User: The target is the TfoX N-terminal domain-containing protein from Alphaproteobacteria.

Target sequence: MAQPWLNELSELVEGLTGSGVDREKITCKHFFSGAAAYVGGQIFMSLSPAGLALKLPEVDCVTLMADGGKPLKYFAKSPVKKGYVVLPDKVGKDNEQLHGWISRSLGHVDQTITNAKEIS

Starting nanobody sequence: EVQLVESGGGLVQAGGSLRLSCAASGSIGSITFMGWYRQAPGKQRVVVASIGIFDRLYYSNSVKGRFTISRDNAKNTVYLQMNSLKPEDTAVYYCWLSVGGSQEYWGQGTQVTVSS

Structure prediction before any mutation:
């Protein structure tokens, strides 16, 4: 019934409205057993039974893991997805922290795409 | 395998209250969506309320302010507190659980009848 994973992820993206984010560049789609959010065709956030995962610079991933975050494995036998971290509950339940980390992930991936286009 | 056991339905006068409960048994992951759908006679089954990641809540517009969904993660149990009931709330209420993708589970349904 419906797409609750996609709906939840879309609501999280809607929560970024006041941050100056260009929402027209963000697409949410079904992805494996959940949903993913894309900017410029690249995933920056995914929601699955493994949790809410963000693509972030290594230093940020280390920070979140020290605060209870986990490496991302979409399935039990899959390798760890490098550059991603699963948010801990205490961060996710704090709306300011949640939105801050999502915005940081979006900016990280968007800037990576912008830099790649300028080099080519 | 997941099993859902519902309770709490019945007949109530308009303006009254009911509390539905649904316990999930079996192996479920750490992140699940649970909630309640309802189906009135001759209508499609529609979402009433759900609770998901970080206990984030969703309510349909028809029940906002009157219904409260909650979850006890230790017991894998979801509740629906229904206040200020109206005849329009008359339906079979179904407990629902999504464990990812298209894999979902449904309770047997419990009748809620609100008399005017």
């Amino acid at each position: 019934m419906a797409q609750p994973w996609l709906n939840e992820l879309s609501e999280l993206v809607e929560g970024l409205t006041g941050s100056g984010v260009d929402r027209e560049k963000i697409t949410c789609k079904h992805f494996f057993s959940g949903a993913a959010a894309y900017v410029g065709g690249q995933i920056f956030m995914s929601l699955s039974p493994a949790g809410l995962a963000l693509k972030l610079p290594e230093v940020d991933c280390v920070t979140l893991m020290a605060d209870g975050g986990k490496p991302l494995k979409y399935f039990a036998k899959s390798p760890v997805k490098k550059g991603y971290v699963v948010l801990p509950d205490k961060v996710g339940k704090d709306n300011e922290q949640l939105h801050g980390w999502i915005s940081r992930s979006l900016g990280h991936v968007d800037q990576t795409i912008t830099n790649a286009k300028e080099i080519s | 395998e997941v099993q859902l056991v519902e309770s709490g339905g019945g007949l109530v006068q308009a303006g009254g209250s009911l509390r539905l409960s649904c316990a999930a048994s079996g192996s479920i992951g750490s992140i699940t969506f649970m909630g309640w759908y309802r189906q009135a006679p001759g209508k499609q089954r529609v979402v009433v309320a759900s609770i998901g990641i970080f206990d984030r809540l969703y309510y349909s517009n028809s029940v906002k302010g009157r219904f409260t969904i909650s979850r006890d993660n230790a017991k894998n149990t979801v509740y629906l507190q229904m206040n200020s009931l109206k005849p329009e709330d008359t339906a079979v209420y179904y407990c629902w659980l999504s464990v990812g993708g298209s894999q979902e589970y449904w309770g047997q349904g419990t009748q809620v009848t609100v008399s005017s």

The structures and effects discussed here are computed rather than measured, so real binding may differ.

What happens with Ile53Val, Phe54Leu and Asp55Leu in the nanobody's CDR2, plus Ser98Tyr in CDR3?

Expert: This mutant ranks far lower than the starting design, which remains the reference, meaning the best design so far. In the reference, Ile53 lies against target Glu8, Leu47, Gly51 and Leu52, and Phe54 against target Leu52, Asp89, Gly92 and Lys93. Asp55 forms a salt bridge with target Lys93, and Ser98 hydrogen-bonds to target Trp5. The mutant has no reliable pose, so no single swap can be blamed.

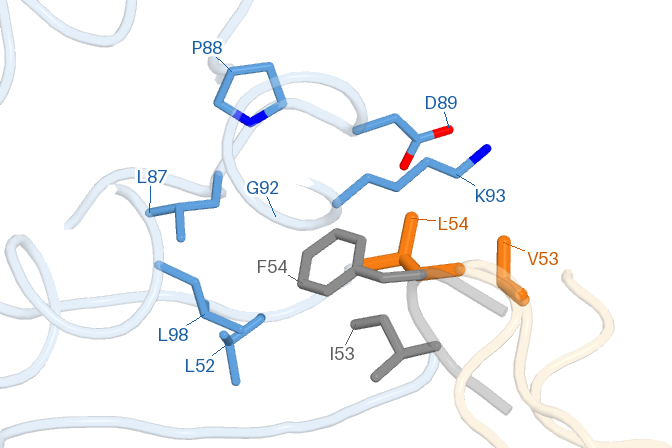
Phe54Leu and Ile53Val are overlaid on the reference pose, with old side chains gray, new ones orange, and target residues including Leu52, Asp89 and Lys93 blue. Each close-up shows one of several predicted models, with close polar atoms joined by dashes; the text follows the consensus of the predictions, so the two can differ.

User: What about Ser98Ala and Gln103Lys, both in CDR3?

Expert: The predicted effect is strongly negative, and the binder's placement becomes uncertain. Alanine lacks the hydroxyl to bond with target Trp5, while Gln103 has no stable contact to lose. That points toward position 98, without isolating it.

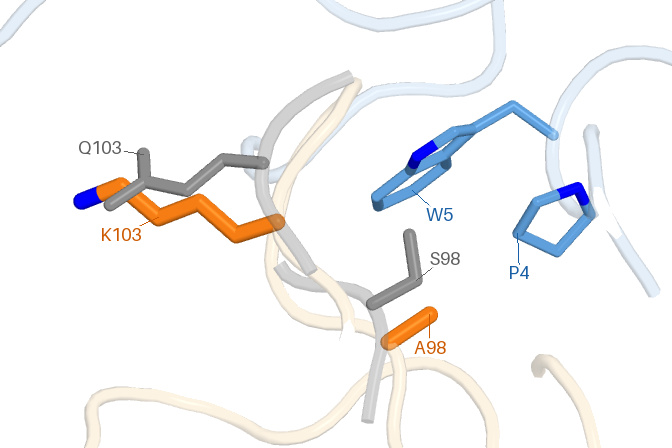
Ser98Ala and Gln103Lys are shown with target Pro4 and Trp5.

User: And Phe33Tyr in CDR1, together with Ile53Leu, Arg56Tyr and Gly100Glu?

Expert: These are predicted to impair binding severely. In the reference, Phe33 rests on target Pro4, Trp5 and Glu8, while Arg56 pairs with the charge of target Glu8, touches Leu12 and hydrogen-bonds to Asn95. Gly100 only grazes the target. Losing the arginine's charge may matter, but there is no dependable pose to inspect.

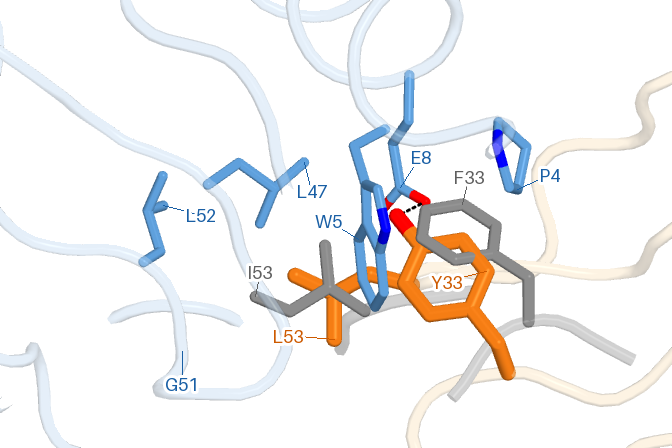
Phe33Tyr and Ile53Leu appear with target residues including Trp5, Glu8 and Leu47.

User: How does Phe33Met with Asp55Ser fare?

Expert: It ranks far lower, with no clear binding position. The swaps remove the ring beside target Trp5 and the negative charge facing target Lys93, and either loss could contribute.

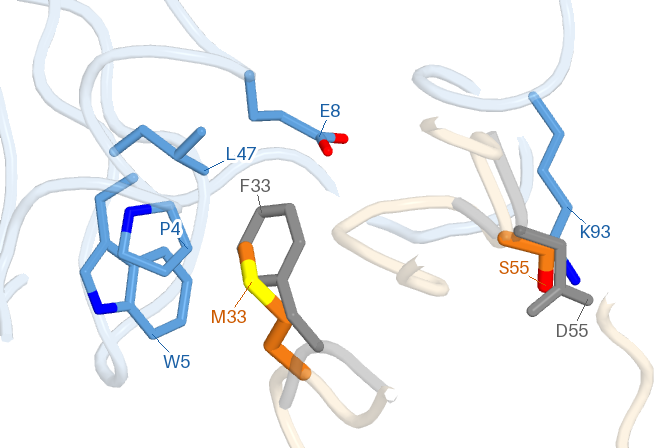
Phe33Met and Asp55Ser are drawn with target Pro4, Trp5, Glu8, Leu47 and Lys93.

User: What does Gly101Asp in CDR3 do alone?

Expert: Its predicted effect is strongly negative. Gly101 makes a backbone-to-backbone hydrogen bond with target Ser33, whereas aspartate finds no lasting partner. The binder shifts, and although its Ser102 picks up a bond to target Ser33, its Ile31 leaves target Trp5 and Pro49. Glycine may allow a loop shape that aspartate disfavors.

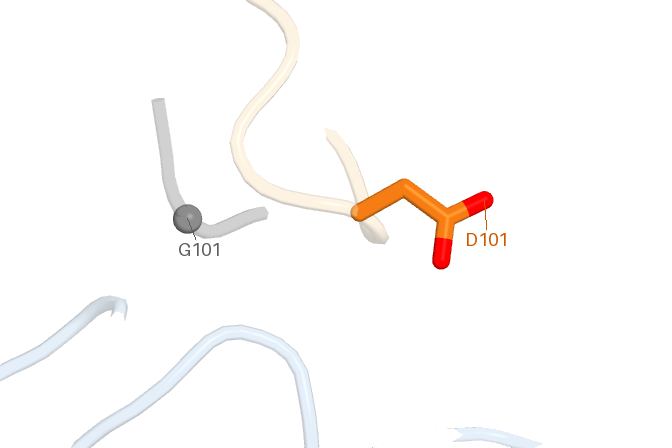
Gly101Asp is shown with the old binder laid onto the new pose and no target residue near enough to draw.

User: What about Phe33Val with Phe54Ser?

Expert: The pair is predicted to impair binding greatly, and the mutant cannot be placed with confidence. Both rings give way to much smaller side chains, which probably cover less of the target around Trp5 and Leu52.

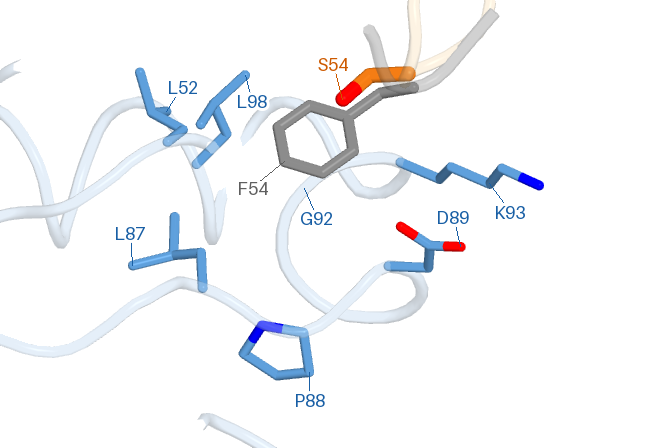
Phe54Ser is overlaid on the reference pose beside target residues including Leu52, Gly92 and Lys93.

User: Suppose Phe33Tyr, Ile53Val, Phe54Ile and Arg56Glu come together?

Expert: That mutant ranks far lower. Glutamate at 56 would turn an attraction to target Glu8 into repulsion, but with four swaps and no trustworthy pose, this is only a possible cause.

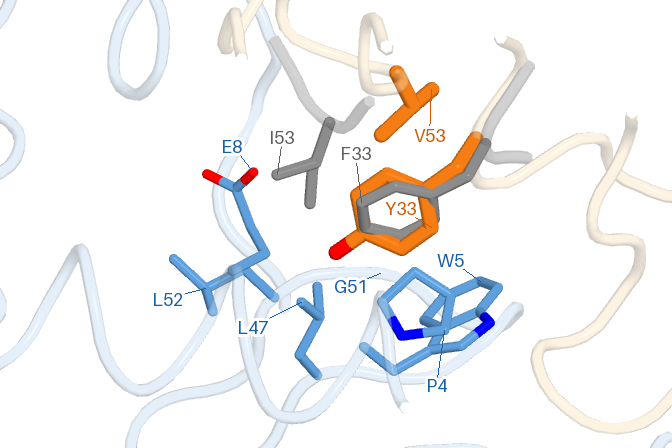
Phe33Tyr and Ile53Val are laid onto the reference pose near target residues including Trp5, Glu8 and Leu47.

User: And Phe33Tyr, Arg56Thr, Gly100Ala and Glu104Phe?

Expert: The predicted effect is again strongly negative, with the pose unresolved. Threonine cannot keep the salt bridge to target Glu8, and Glu104 in CDR3, which lies against target Met1, becomes a bulky ring. Their separate effects are unknown.

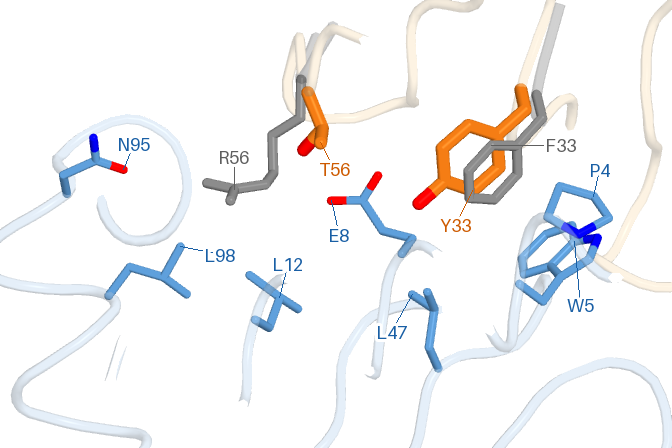
Phe33Tyr and Arg56Thr are overlaid on the reference pose with target residues including Trp5, Glu8, Leu12 and Asn95.

User: What does Phe33Met do by itself?

Expert: It ranks about level with the starting design, which stays the reference. Methionine keeps target Trp5 and Glu8 but loses Pro4. As the pose shifts, binder Tyr37 reaches target Pro4 and binder Tyr58 reaches target Glu11, while binder Ile31 loses its contacts. This tolerance suggests that the earlier drop with Asp55Ser comes from that swap or from the combination.

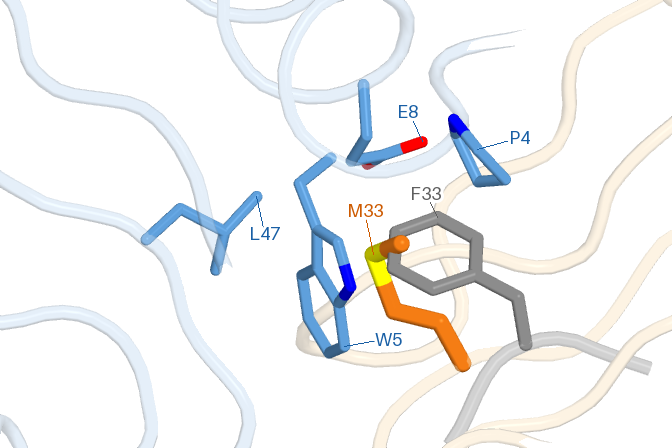
Phe33Met is shown with target Pro4, Trp5, Glu8 and Leu47.

User: What if Phe33Met comes with Ser30Asp, Tyr58Trp and Gly100Arg?

Expert: This set is predicted to improve binding and becomes the reference. In a shifted pose, Met33 covers target Pro4, Trp5 and Glu8. Trp58 in CDR2 lies against target Asn7 and Glu11, where tyrosine has no consistent contact. Arg100 hydrogen-bonds to the backbone of target Ala50, though near the like charge of target Lys70, and Asp30 gives up serine's faint touch on target Pro49. The larger ring at 58 plausibly helps by reaching the target helix, but the credit belongs to the set.

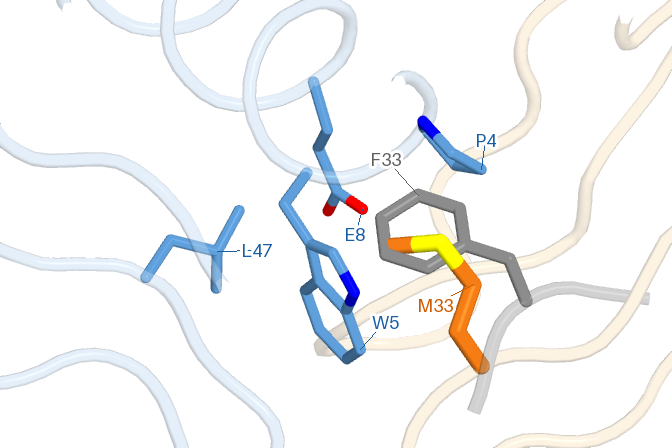
This mutant's Phe33Met swap appears with target Pro4, Trp5, Glu8 and Leu47.

User: From that reference, what about Phe54His?

Expert: It ranks lower. Histidine touches the same target residues, Leu52, Asp89, Gly92 and Lys93, and binder Arg56 even gains contacts, so the contacts do not explain the drop. Perhaps this patch prefers a larger, less polar ring.

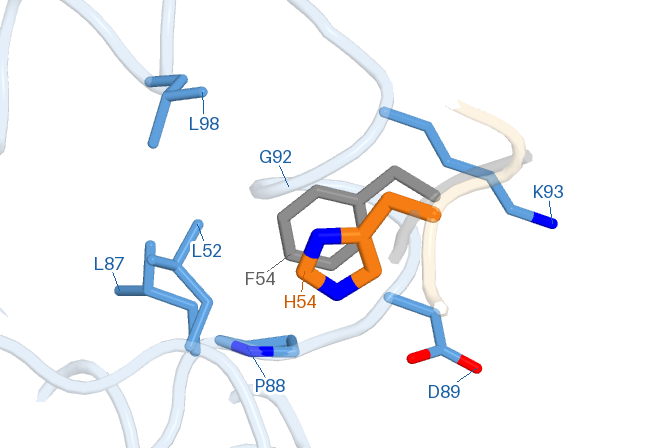
Phe54His is drawn among target residues including Leu52, Asp89, Gly92 and Lys93.

User: How about Thr32Phe in CDR1 with Gly52Asn in CDR2?

Expert: The predicted effect is negative. Position 32 trades target Pro49 for Trp5, Leu47 and Gly51, while Asn52, like glycine, only brushes target Glu8. Binder Ile53 loses target Leu47 and its backbone bond to Glu8, and binder Asp55 loses its salt bridge. A new bridge from binder Arg100 to target Asp89 is among the gains, but the added ring may be crowding CDR2.

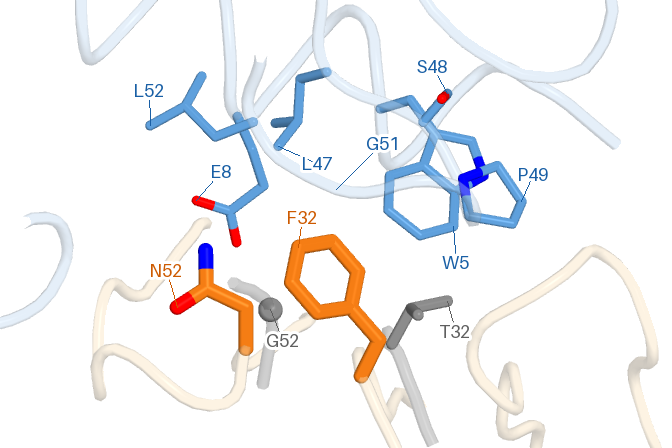
Thr32Phe and Gly52Asn are shown with target residues including Trp5, Glu8, Leu47 and Pro49.

User: And Thr32Ala with Arg100Tyr?

Expert: This mutant ranks higher, and both swaps carry forward. Ala32 leaves target Pro49 and just skims Trp5. Tyr100 rests against target Ala50 instead of hydrogen-bonding to it. Binder Gly101 gains a backbone bond with target Pro49, and binder Arg56 again lies against target Glu8. Removing the positive charge near target Lys70 may help, although neither swap is seen alone.

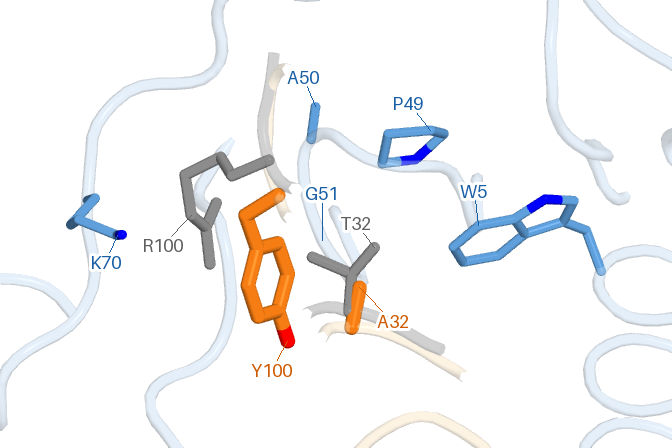
Arg100Tyr and Thr32Ala appear with target Trp5, Pro49, Ala50, Gly51 and Lys70.

User: What does Ser98Ile do?

Expert: It is predicted to impair binding sharply. Serine sits against target Trp5, and isoleucine reaches Pro4 as well. However, binder Tyr37, Arg56 and Trp58 lose their packing against target Pro4, Glu8 and Asn7, respectively. The branched side chain may be wedging the surfaces apart.

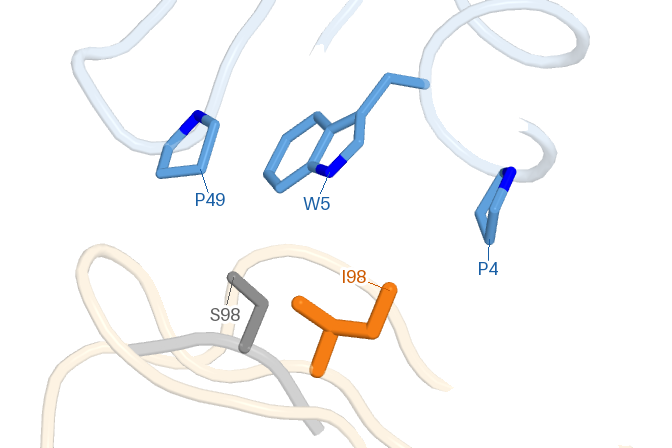
Ser98Ile is shown with target Pro4, Trp5 and Pro49.

User: What about Ser102Gly in CDR3?

Expert: The predicted effect is positive, making this the reference. Serine has no persistent contact, while glycine lightly touches target Pro49, and binder Ile53 now reaches target Trp5. With so little direct contact, the benefit may come from backbone freedom that lets the loop settle.

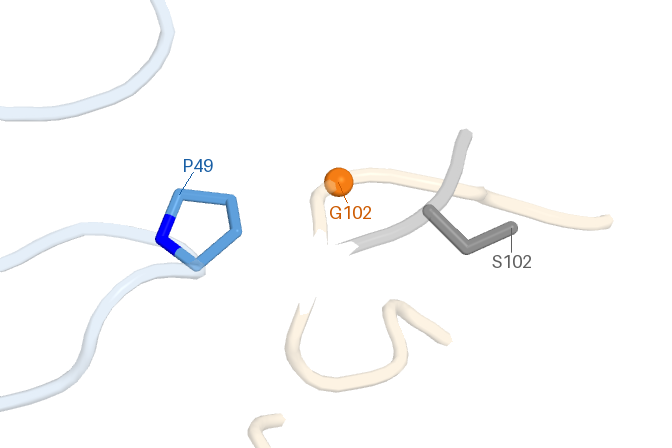
Ser102Gly is drawn beside target Pro49.

User: How does Trp58Tyr compare?

Expert: It ranks lower. Tyrosine keeps target Asn7 and Glu11 and adds Glu8, but the hydrogen bonds to Glu8 rearrange, and binder Arg56 no longer nestles against target Glu8 and Leu12. Tryptophan may hold this part of CDR2 in a more favorable arrangement.

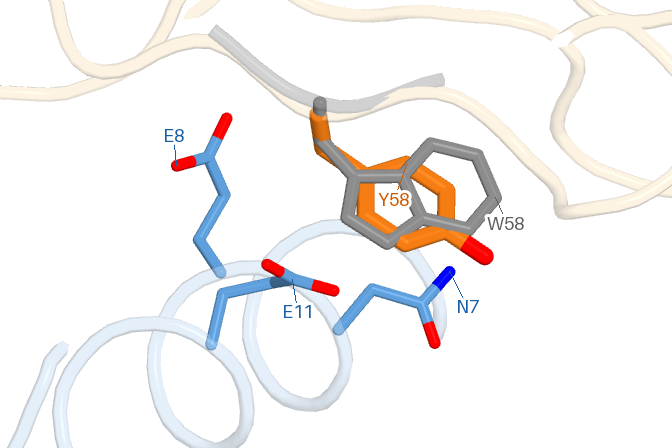
Trp58Tyr appears with target Asn7, Glu8 and Glu11.

User: And Met33Phe?

Expert: The predicted effect is strongly negative. Methionine now touches target Pro4 and Trp5, and phenylalanine adds Glu8, while binder Ile53 exchanges target Trp5 for Leu52. These small changes hardly explain so large a drop. Since the two residues rank alike in the starting design, the preference for methionine seems to depend on the swaps around it.

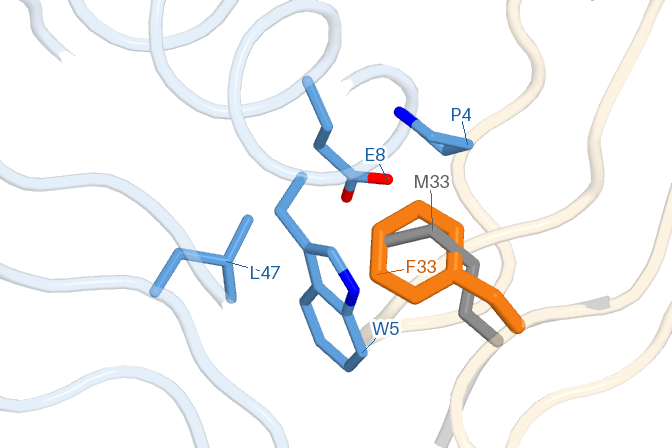
Met33Phe is shown with target Pro4, Trp5, Glu8 and Leu47.

User: Which design ranks highest overall?

Expert: The reference carrying Ser30Asp, Thr32Ala, Phe33Met, Tyr58Trp, Gly100Tyr and Ser102Gly. It ranks far higher than the start, and its interface is predicted with confidence.

Final sequence: EVQLVESGGGLVQAGGSLRLSCAASGSIGDIAMMGWYRQAPGKQRVVVASIGIFDRLWYSNSVKGRFTISRDNAKNTVYLQMNSLKPEDTAVYYCWLSVYGGQEYWGQGTQVTVSS

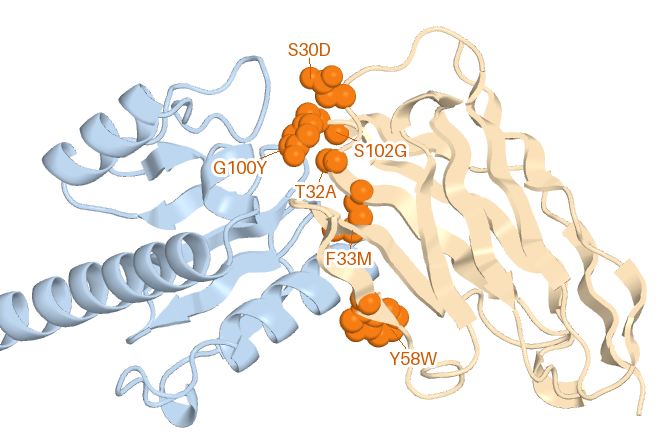
The final complex is shown with the target pale blue, the binder pale orange and the side chains that differ from the start as orange spheres.

User: What does this target want from a binder?

Expert: The predictions favor nonpolar cover for the target's Met1, Pro4 and Trp5, supplied by a flexible Met33 together with Trp96 and framework Tyr37 and Trp106. CDR2 carries much of the rest: aliphatic Ile53 against target Trp5 and Leu47, a nonpolar ring at 54 against target Leu52 and Leu87, an acid at 55 facing target Lys93, arginine at 56 by target Glu8, Leu12 and Asn95, and tryptophan at 58 over target Asn7 and Glu11. Support for 53, 55 and 56 comes only from contacts and combined swaps.

In CDR3, the predictions favor serine at 98 and glycines at 101 and 102 near target Pro49, with Tyr100 favored jointly with Ala32 in CDR1. They argue against bulk at 98, aspartate at 101, histidine at 54 and, once the other swaps are present, a return to Phe33 or Tyr58. Every mutant that replaces several of the starting design's contact residues at once ranks far lower.